The target is an IS110 family transposase from Actinomycetes, or possibly one domain of it: MEIVYPRVAAIDVHKKQVTVAIRTPGERAGQRRQQVRKLPTYHRSLREMAAWLVEQGVTHVAMEATGIYWKPVFHALSETDAGPLRP

The starting binder is a 120-residue nanobody, numbered sequentially along its chain: QVQLVESGGGLVQAGGSLRLSCAASGSLFSAYDMGWYRQAPGKQREVVATSTSGGRTNYADSVKGRFTISRDNDKNTVDLQMNNLKPEDTADYYCRAMRVLRPGLFSFYWGQGTQVTVSS

The predicted pose of the binder on its target:
């Protein structure tokens, strides 16, 4: 049985682009709202993404990345939401 | 799961001191990495001080020697003692709890903040 958190983000990290999907409660009971953004892996864009996660009240983040490309994303989250992430 | 409430902010003259307190409710406080962050108007939120669940502390260079983070796992609190305050320390201060649940999965909780104003 999966534990379902009400406000979550999934981040799929690639060399030049990240895709971040946020799922939050919808306007009606039982509904879920999803918002997806694609953004370049620039430091400024990742910091703006981190600020967006805070604005949306995200409490849980799942990150998937190939190789070392998670590091700049993790560092951007570290300045606002940080903890160590290890592959 | 975790709620954080900051207190202790206010107006203080440069050179003064202030103690911020963050009270956490919820289970497993001892498992969380705790931190104090701040955000000045027009700037991005930045780390000030952290206290890991393993007892390690870290400080931003701009506050080393002036600020001290301390946690009490029995009272579920994390405090920030701020000495020799400067106008540049003016900001909203936020408490954060973070935990790695498993590889690739984090949880984060933020307080609503407490305002610190340092007048010259």
């Amino acid at each position: 049985m999966e534990i379902v958190y009400p406000r979550v983000a999934a981040i799929d990290v690639h060399k030049k682009q990240v895709t971040v999907a946020i799922r939050t409660p919808g306007e009606r009971a039982g509904q879920r709202r999803q918002q997806v953004r694609k953004l370049p892996t620039y430091h400024r864009s990742l910091r703006e993404m981190a600020a967006w996660l805070v604005e949306q009240g995200v409490t849980h983040v799942a990150m998937e990345a190939t190789g070392i490309y998670w590091k700049p994303v993790f560092h951007a989250l570290s300045e606002t939401d940080a903890g160590p992430l290890r592959p | 799961q975790v709620q954080l409430v900051e207190s202790g902010g206010g107006l203080v003259q440069a050179g003064g001191s202030l103690r911020l307190s963050c009270a956490a409710s919820g289970s497993l406080f001892s498992a969380y990495d705790m931190g104090w962050y701040r955000q000045a108007p027009g700037k991005q939120r930045e780390v000030v001080a952290t206290s890991t669940s393993g007892g390690r502390t870290n400080y931003a260079d701009s506050v080393k020697g002036r600020f001290t983070i301390s946690r009490d796992n029995d009272k579920n609190t994390v405090d920030l003692q701020m000495n020799n305050l400067k106008p540049e320390d003016t900001a909203d201060y936020y408490c954060r709890a973070m935990r790695v649940l498993r590889p690739g999965l984090f949880s984060f909780y933020w307080g609503q903040g407490t305002q610190v104003t340092v007048s010259s």

The site on the target includes a strand from His60 to Met63, with Thr59 leading into it, helical residues such as Val54, Phe74, Leu77 and Ser78, and a loop from Glu79 to Ala82. The binder's CDR3 lies along the strand, where Gly104, Phe106 and Phe108 make backbone-to-backbone hydrogen bonds with the target's Met63, Val61 and Thr59, respectively. From the framework, Tyr37 rests against the target's Glu79 and Trp110 against its Val54.

All structures here, and all gains or losses in binding, are computed rather than measured. Each step makes substitutions in the working design, meaning the best binder so far, and is compared with it.

## Step 1: positions 106 and 107

What F106V+S107N does, basically, is reduce predicted binding. In CDR3, Phe106 packs against the target's Val61, Met63 and Phe74, while Ser107 touches its His60. The variant has no reliable modelled pose. Valine may be too short to replace the ring, but the two substitutions cannot be judged separately.

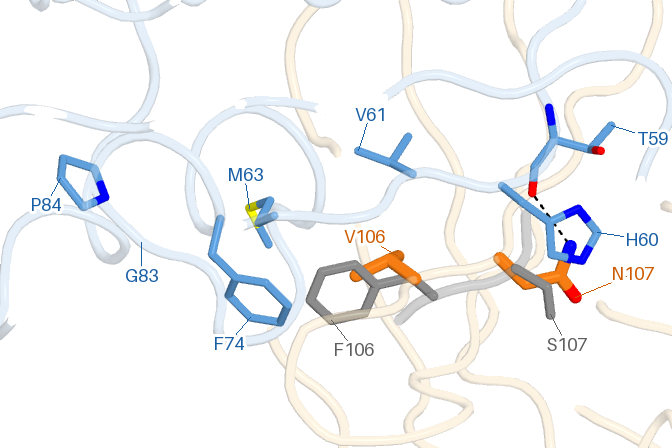
F106V+S107N near the target's His60, Val61, Met63 and Phe74, with old side chains gray, new ones orange and target residues blue. Dashes in these pictures mark polar contacts in a single prediction; some don't hold up in repeat predictions, and the text doesn't count them.

## Step 2: position 106

With F106Q, predicted binding deteriorates sharply versus the working design. The complex can no longer be modelled with confidence. Glutamine offers a polar amide to the hydrophobic patch that the phenyl ring covered, which is probably a poor exchange.

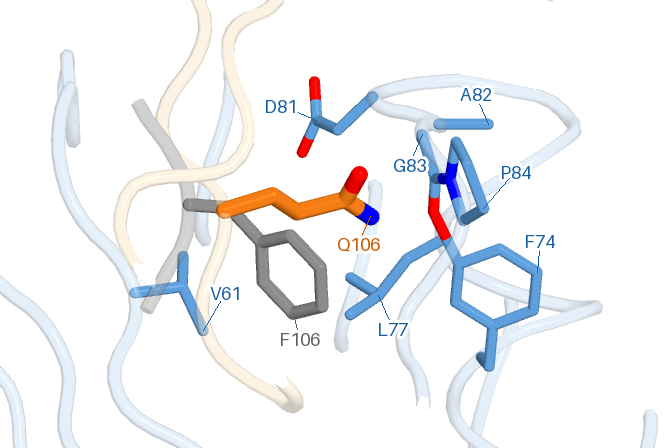
F106Q laid onto the earlier design's pose, near the target's Val61, Phe74 and Leu77.

## Step 3: position 105

L105F gives a better binder, by prediction. Leu105 in CDR3 packs only against the target's Ala62, whereas phenylalanine also reaches its Tyr5, His60 and Val61. The broad ring seems to cover more of the strand. L105F enters the working design.

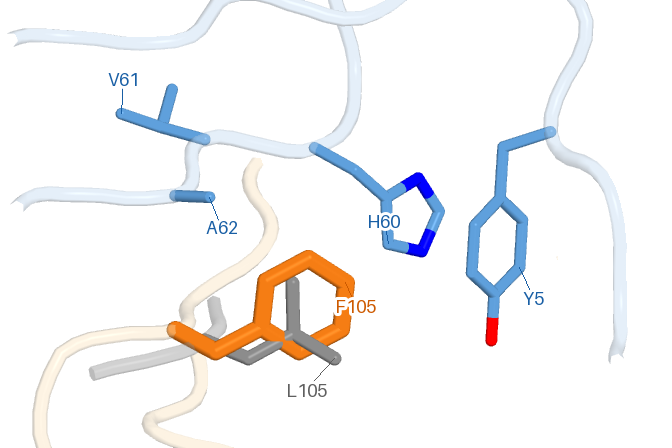
L105F with the target's Tyr5, His60, Val61 and Ala62.

## Step 4: position 104

G104I, within CDR3, strongly disfavors binding in the model. Gly104 hydrogen-bonds to the backbone of the target's Met63, and with isoleucine no dependable pose emerges. Glycine allows backbone angles that branched residues resist, and the loop may need that freedom.

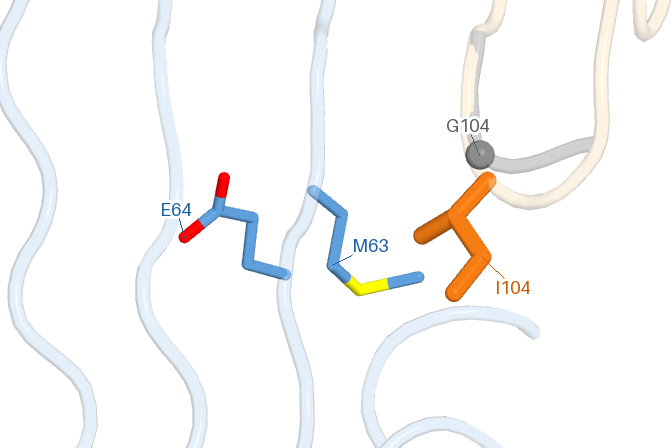
G104I beside the target's Met63 and Glu64.

## Step 5: positions 101 and 103

The L101A+P103G variant is expected to bind much more weakly than the working design. Leu101 only grazes the target's His60, and Pro103 has no consistent contact, yet the variant's placement becomes uncertain. Direct contacts do not explain this; one or both residues may help shape CDR3.

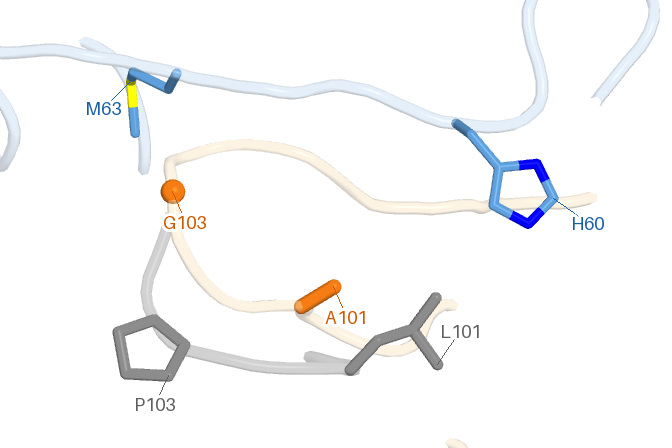
L101A+P103G laid onto the earlier design's pose, near the target's His60 and Met63.

## Step 6: positions 33 and 108

D33V+F108Y greatly reduces predicted binding. Asp33 in CDR1 makes no regular contact, while Phe108 pairs with the target's Thr59 backbone and packs on its Val61. The variant yields no trustworthy pose. Tyrosine's hydroxyl might fit badly in these nonpolar surroundings, but either substitution could be responsible.

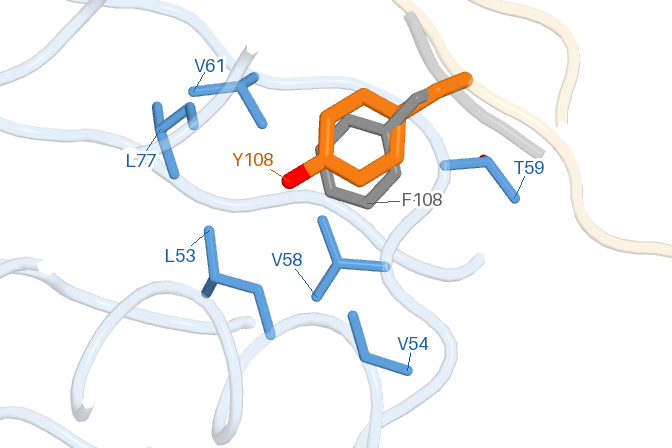
F108Y near the target's Val54, Val58, Thr59, Val61 and Leu77.

## Step 7: position 106

With F106N, computed binding falls far below that of the working design. Here Phe106 touches the target's Leu77 as well as Val61, Met63 and Phe74, and asparagine leaves the pose unresolved. Together with the valine and glutamine variants, this suggests a need for a large hydrophobic side chain.

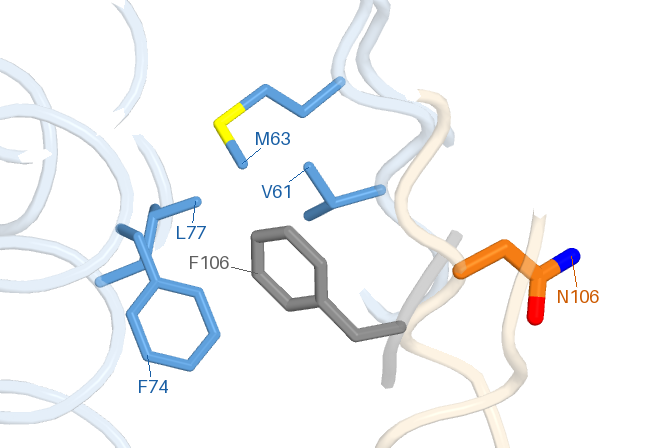
F106N with the target's Val61, Met63, Phe74 and Leu77.

## Step 8: position 96

R96W makes for a much worse predicted binder. Arg96, at the base of CDR3, hydrogen-bonds to the backbone of the target's Leu77 and Ser78 and packs on Ser78. The variant cannot be placed reliably. A rigid indole probably cannot reach backbone carbonyls as arginine's long, flexible side chain does.

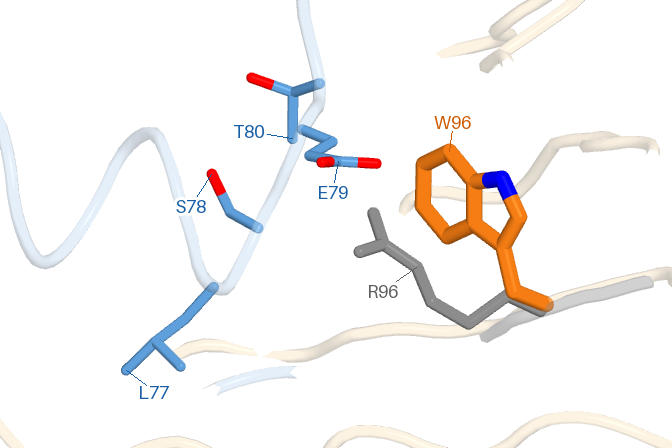
R96W laid onto the earlier design's pose, near the target's Leu77, Ser78 and Glu79.

## Step 9: position 58

N58W, in CDR2, has an essentially neutral influence on predicted binding. Asn58 has no stable contact at this stage, and tryptophan reaches the target's Ala82. Touching a small loop residue apparently adds little, and the working design keeps asparagine.

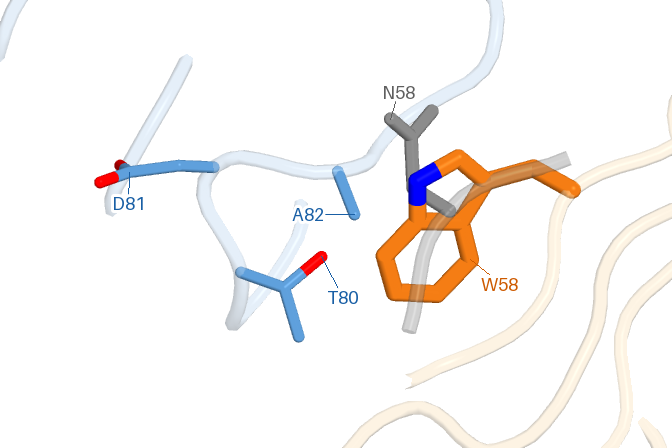
N58W beside the target's Thr80, Asp81 and Ala82.

## Step 10: positions 33 and 53

The D33L+S53R variant is expected to bind much more strongly than the working design. Neither original residue has a lasting contact. Leu33 now packs on the target's Ser78 and Thr80, while Arg53 in CDR2 still makes no steady contact.

The pose also shifts. The binder's Val47 and Thr50 come to rest against the target's Glu79, its Gln44 loses a hydrogen bond to the target's Arg47, and its Tyr109 leaves the target's Thr59. Closer packing around the Glu79 loop may explain the gain, though neither substitution is tested alone. Both are carried forward.

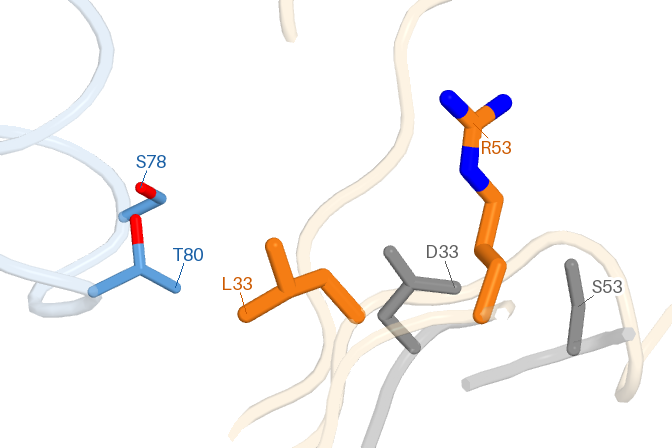
D33L+S53R with the target's Ser78 and Thr80.

## Step 11: position 104

What G104V does is cut predicted binding severely. Valine keeps the backbone hydrogen bond to the target's Met63 and even packs against that residue, while the binder's Leu33 loses Ser78 and Thr80 on the target. As with isoleucine, a branched side chain may strain the loop, at a cost that the added contact does not repay.

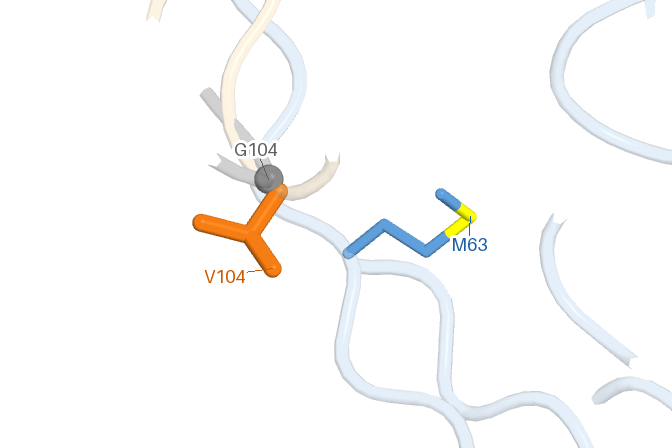
G104V beside the target's Met63.

## Step 12: position 96

With R96Y, modelled binding deteriorates steeply. In the working design, Arg96 still hydrogen-bonds to the target's Leu77 backbone, and tyrosine gives no credible pose. Neither aromatic residue tried here appears able to reproduce arginine's reach and bonding geometry.

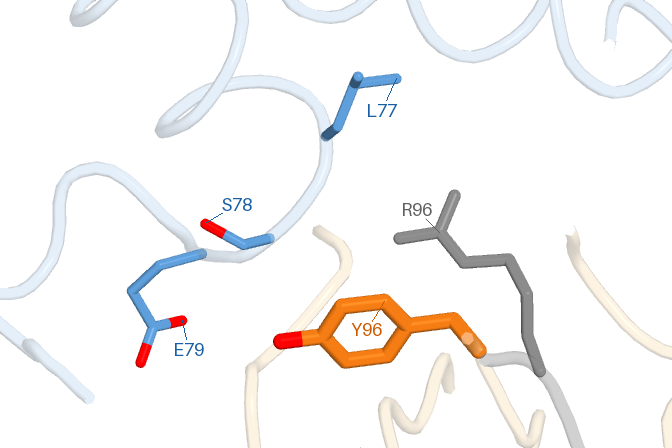
R96Y near the target's Leu77, Ser78 and Glu79.

## Step 13: positions 33 and 101

L33Y+L101F gives a far worse binder in the prediction. Tyr33 trades leucine's packing on the target's Ser78 and Thr80 for a hydrogen bond to the backbone of its Arg86. Phe101, like the leucine before it, merely brushes the target's His60. The lost packing may matter, but so may an effect of Phe101 on CDR3.

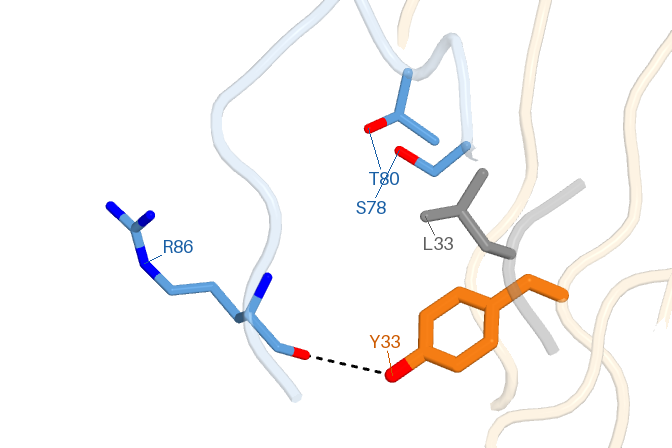
L33Y with the target's Ser78, Thr80 and Arg86.

## Step 14: positions 50 and 58

T50N+N58Q, within CDR2, disfavors predicted binding. Asn50 keeps threonine's hydrogen bond to the target's Glu79 backbone but loses its packing on that residue. Asn58 by now touches the target's Thr80, and glutamine extends to Asp81 as well, while the binder's Arg96 regains contact with the target's Ser78. Losing the Glu79 packing might outweigh these additions, although the substitutions are not separated.

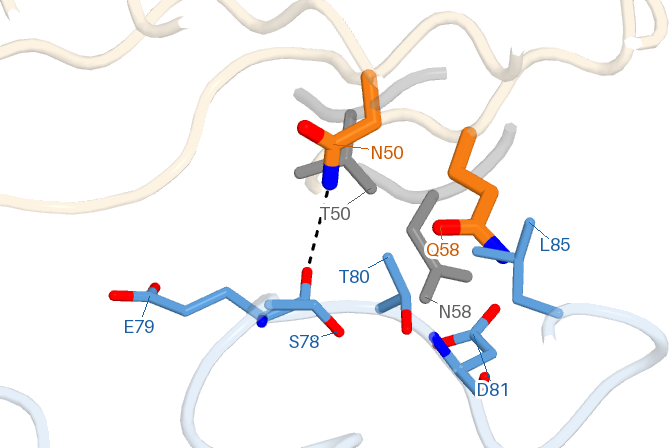
T50N+N58Q with the target's Glu79, Thr80 and Asp81.

## Step 15: position 52

The T52D variant is expected to bind about as well as the working design, which keeps threonine. Thr52 in CDR2 only skims the target's Thr80, and aspartate has no persistent contact. The binder's Leu33 also loses the target's Ser78 and Thr80 without an evident penalty, so that loss alone is unlikely to explain steps 11 and 13.

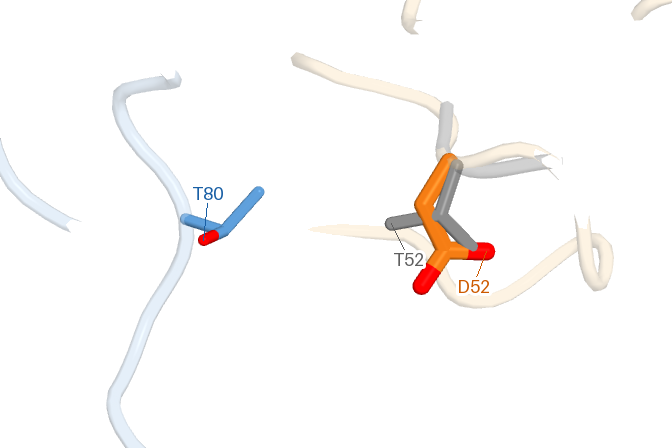
T52D near the target's Thr80.

## Step 16: position 50

What T50A does, basically, is boost predicted binding. Alanine gives up the hydrogen bond to the target's Glu79 backbone but keeps the packing. The binder's Tyr37 gains a hydrogen bond to Glu79, its Thr52 settles against Thr80, and its Leu33 exchanges Thr80 for the target's Phe74. A smaller side chain may let the surfaces fit more closely. Read alongside the asparagine variant, this suggests that packing matters more here than the hydrogen bond. T50A is kept.

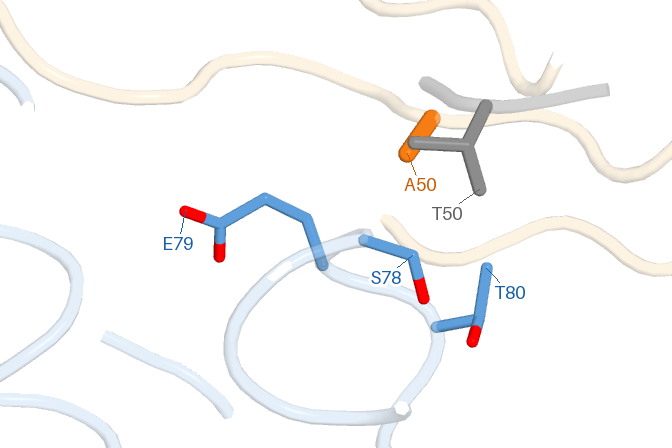
T50A with the target's Ser78, Glu79 and Thr80.

## What the target asks of a binder

The best design overall carries D33L+T50A+S53R+L105F. Its interface is modelled with confidence, and it is predicted to bind far better than the starting nanobody.

Its sequence is: QVQLVESGGGLVQAGGSLRLSCAASGSLFSAYLMGWYRQAPGKQREVVAASTRGGRTNYADSVKGRFTISRDNDKNTVDLQMNNLKPEDTADYYCRAMRVLRPGFFSFYWGQGTQVTVSS

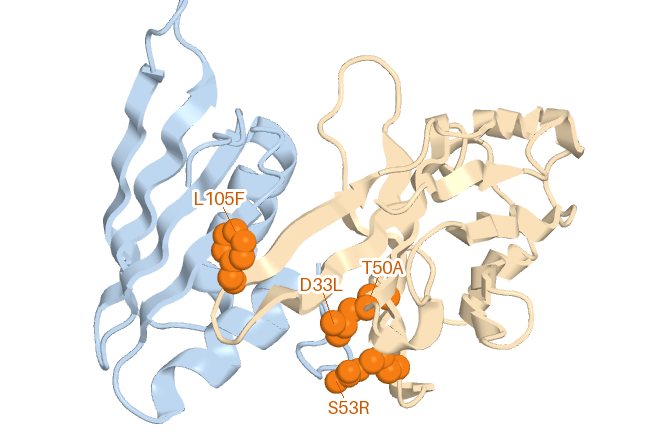
The final complex, with the target pale blue, the binder pale orange and side chains that differ from the start as orange spheres.

The predictions favor a CDR3 that pairs with the target's backbone from Thr59 to Met63. Along that stretch they favor glycine at binder position 104, a broad ring at 105, and phenylalanine at 106 to cover the target's Val61, Met63, Phe74 and Leu77. Phe108 is worth retaining, though it is never changed alone.

Toward the target's helix and Glu79 loop, they favor Arg96 for its hydrogen bond to Leu77, and a small nonpolar residue at 50, with Tyr37 bonding to Glu79. Leu33 and Arg53 are supported as a pair. Positions 52 and 58 tolerate the single substitutions tried.

The predictions argue against branched residues at 104, smaller or polar ones at 106, aromatics at 96, and replacing Leu101 and Pro103 together with smaller residues. An added contact is not enough to raise predicted binding; it seems to help only when the surrounding interface still fits.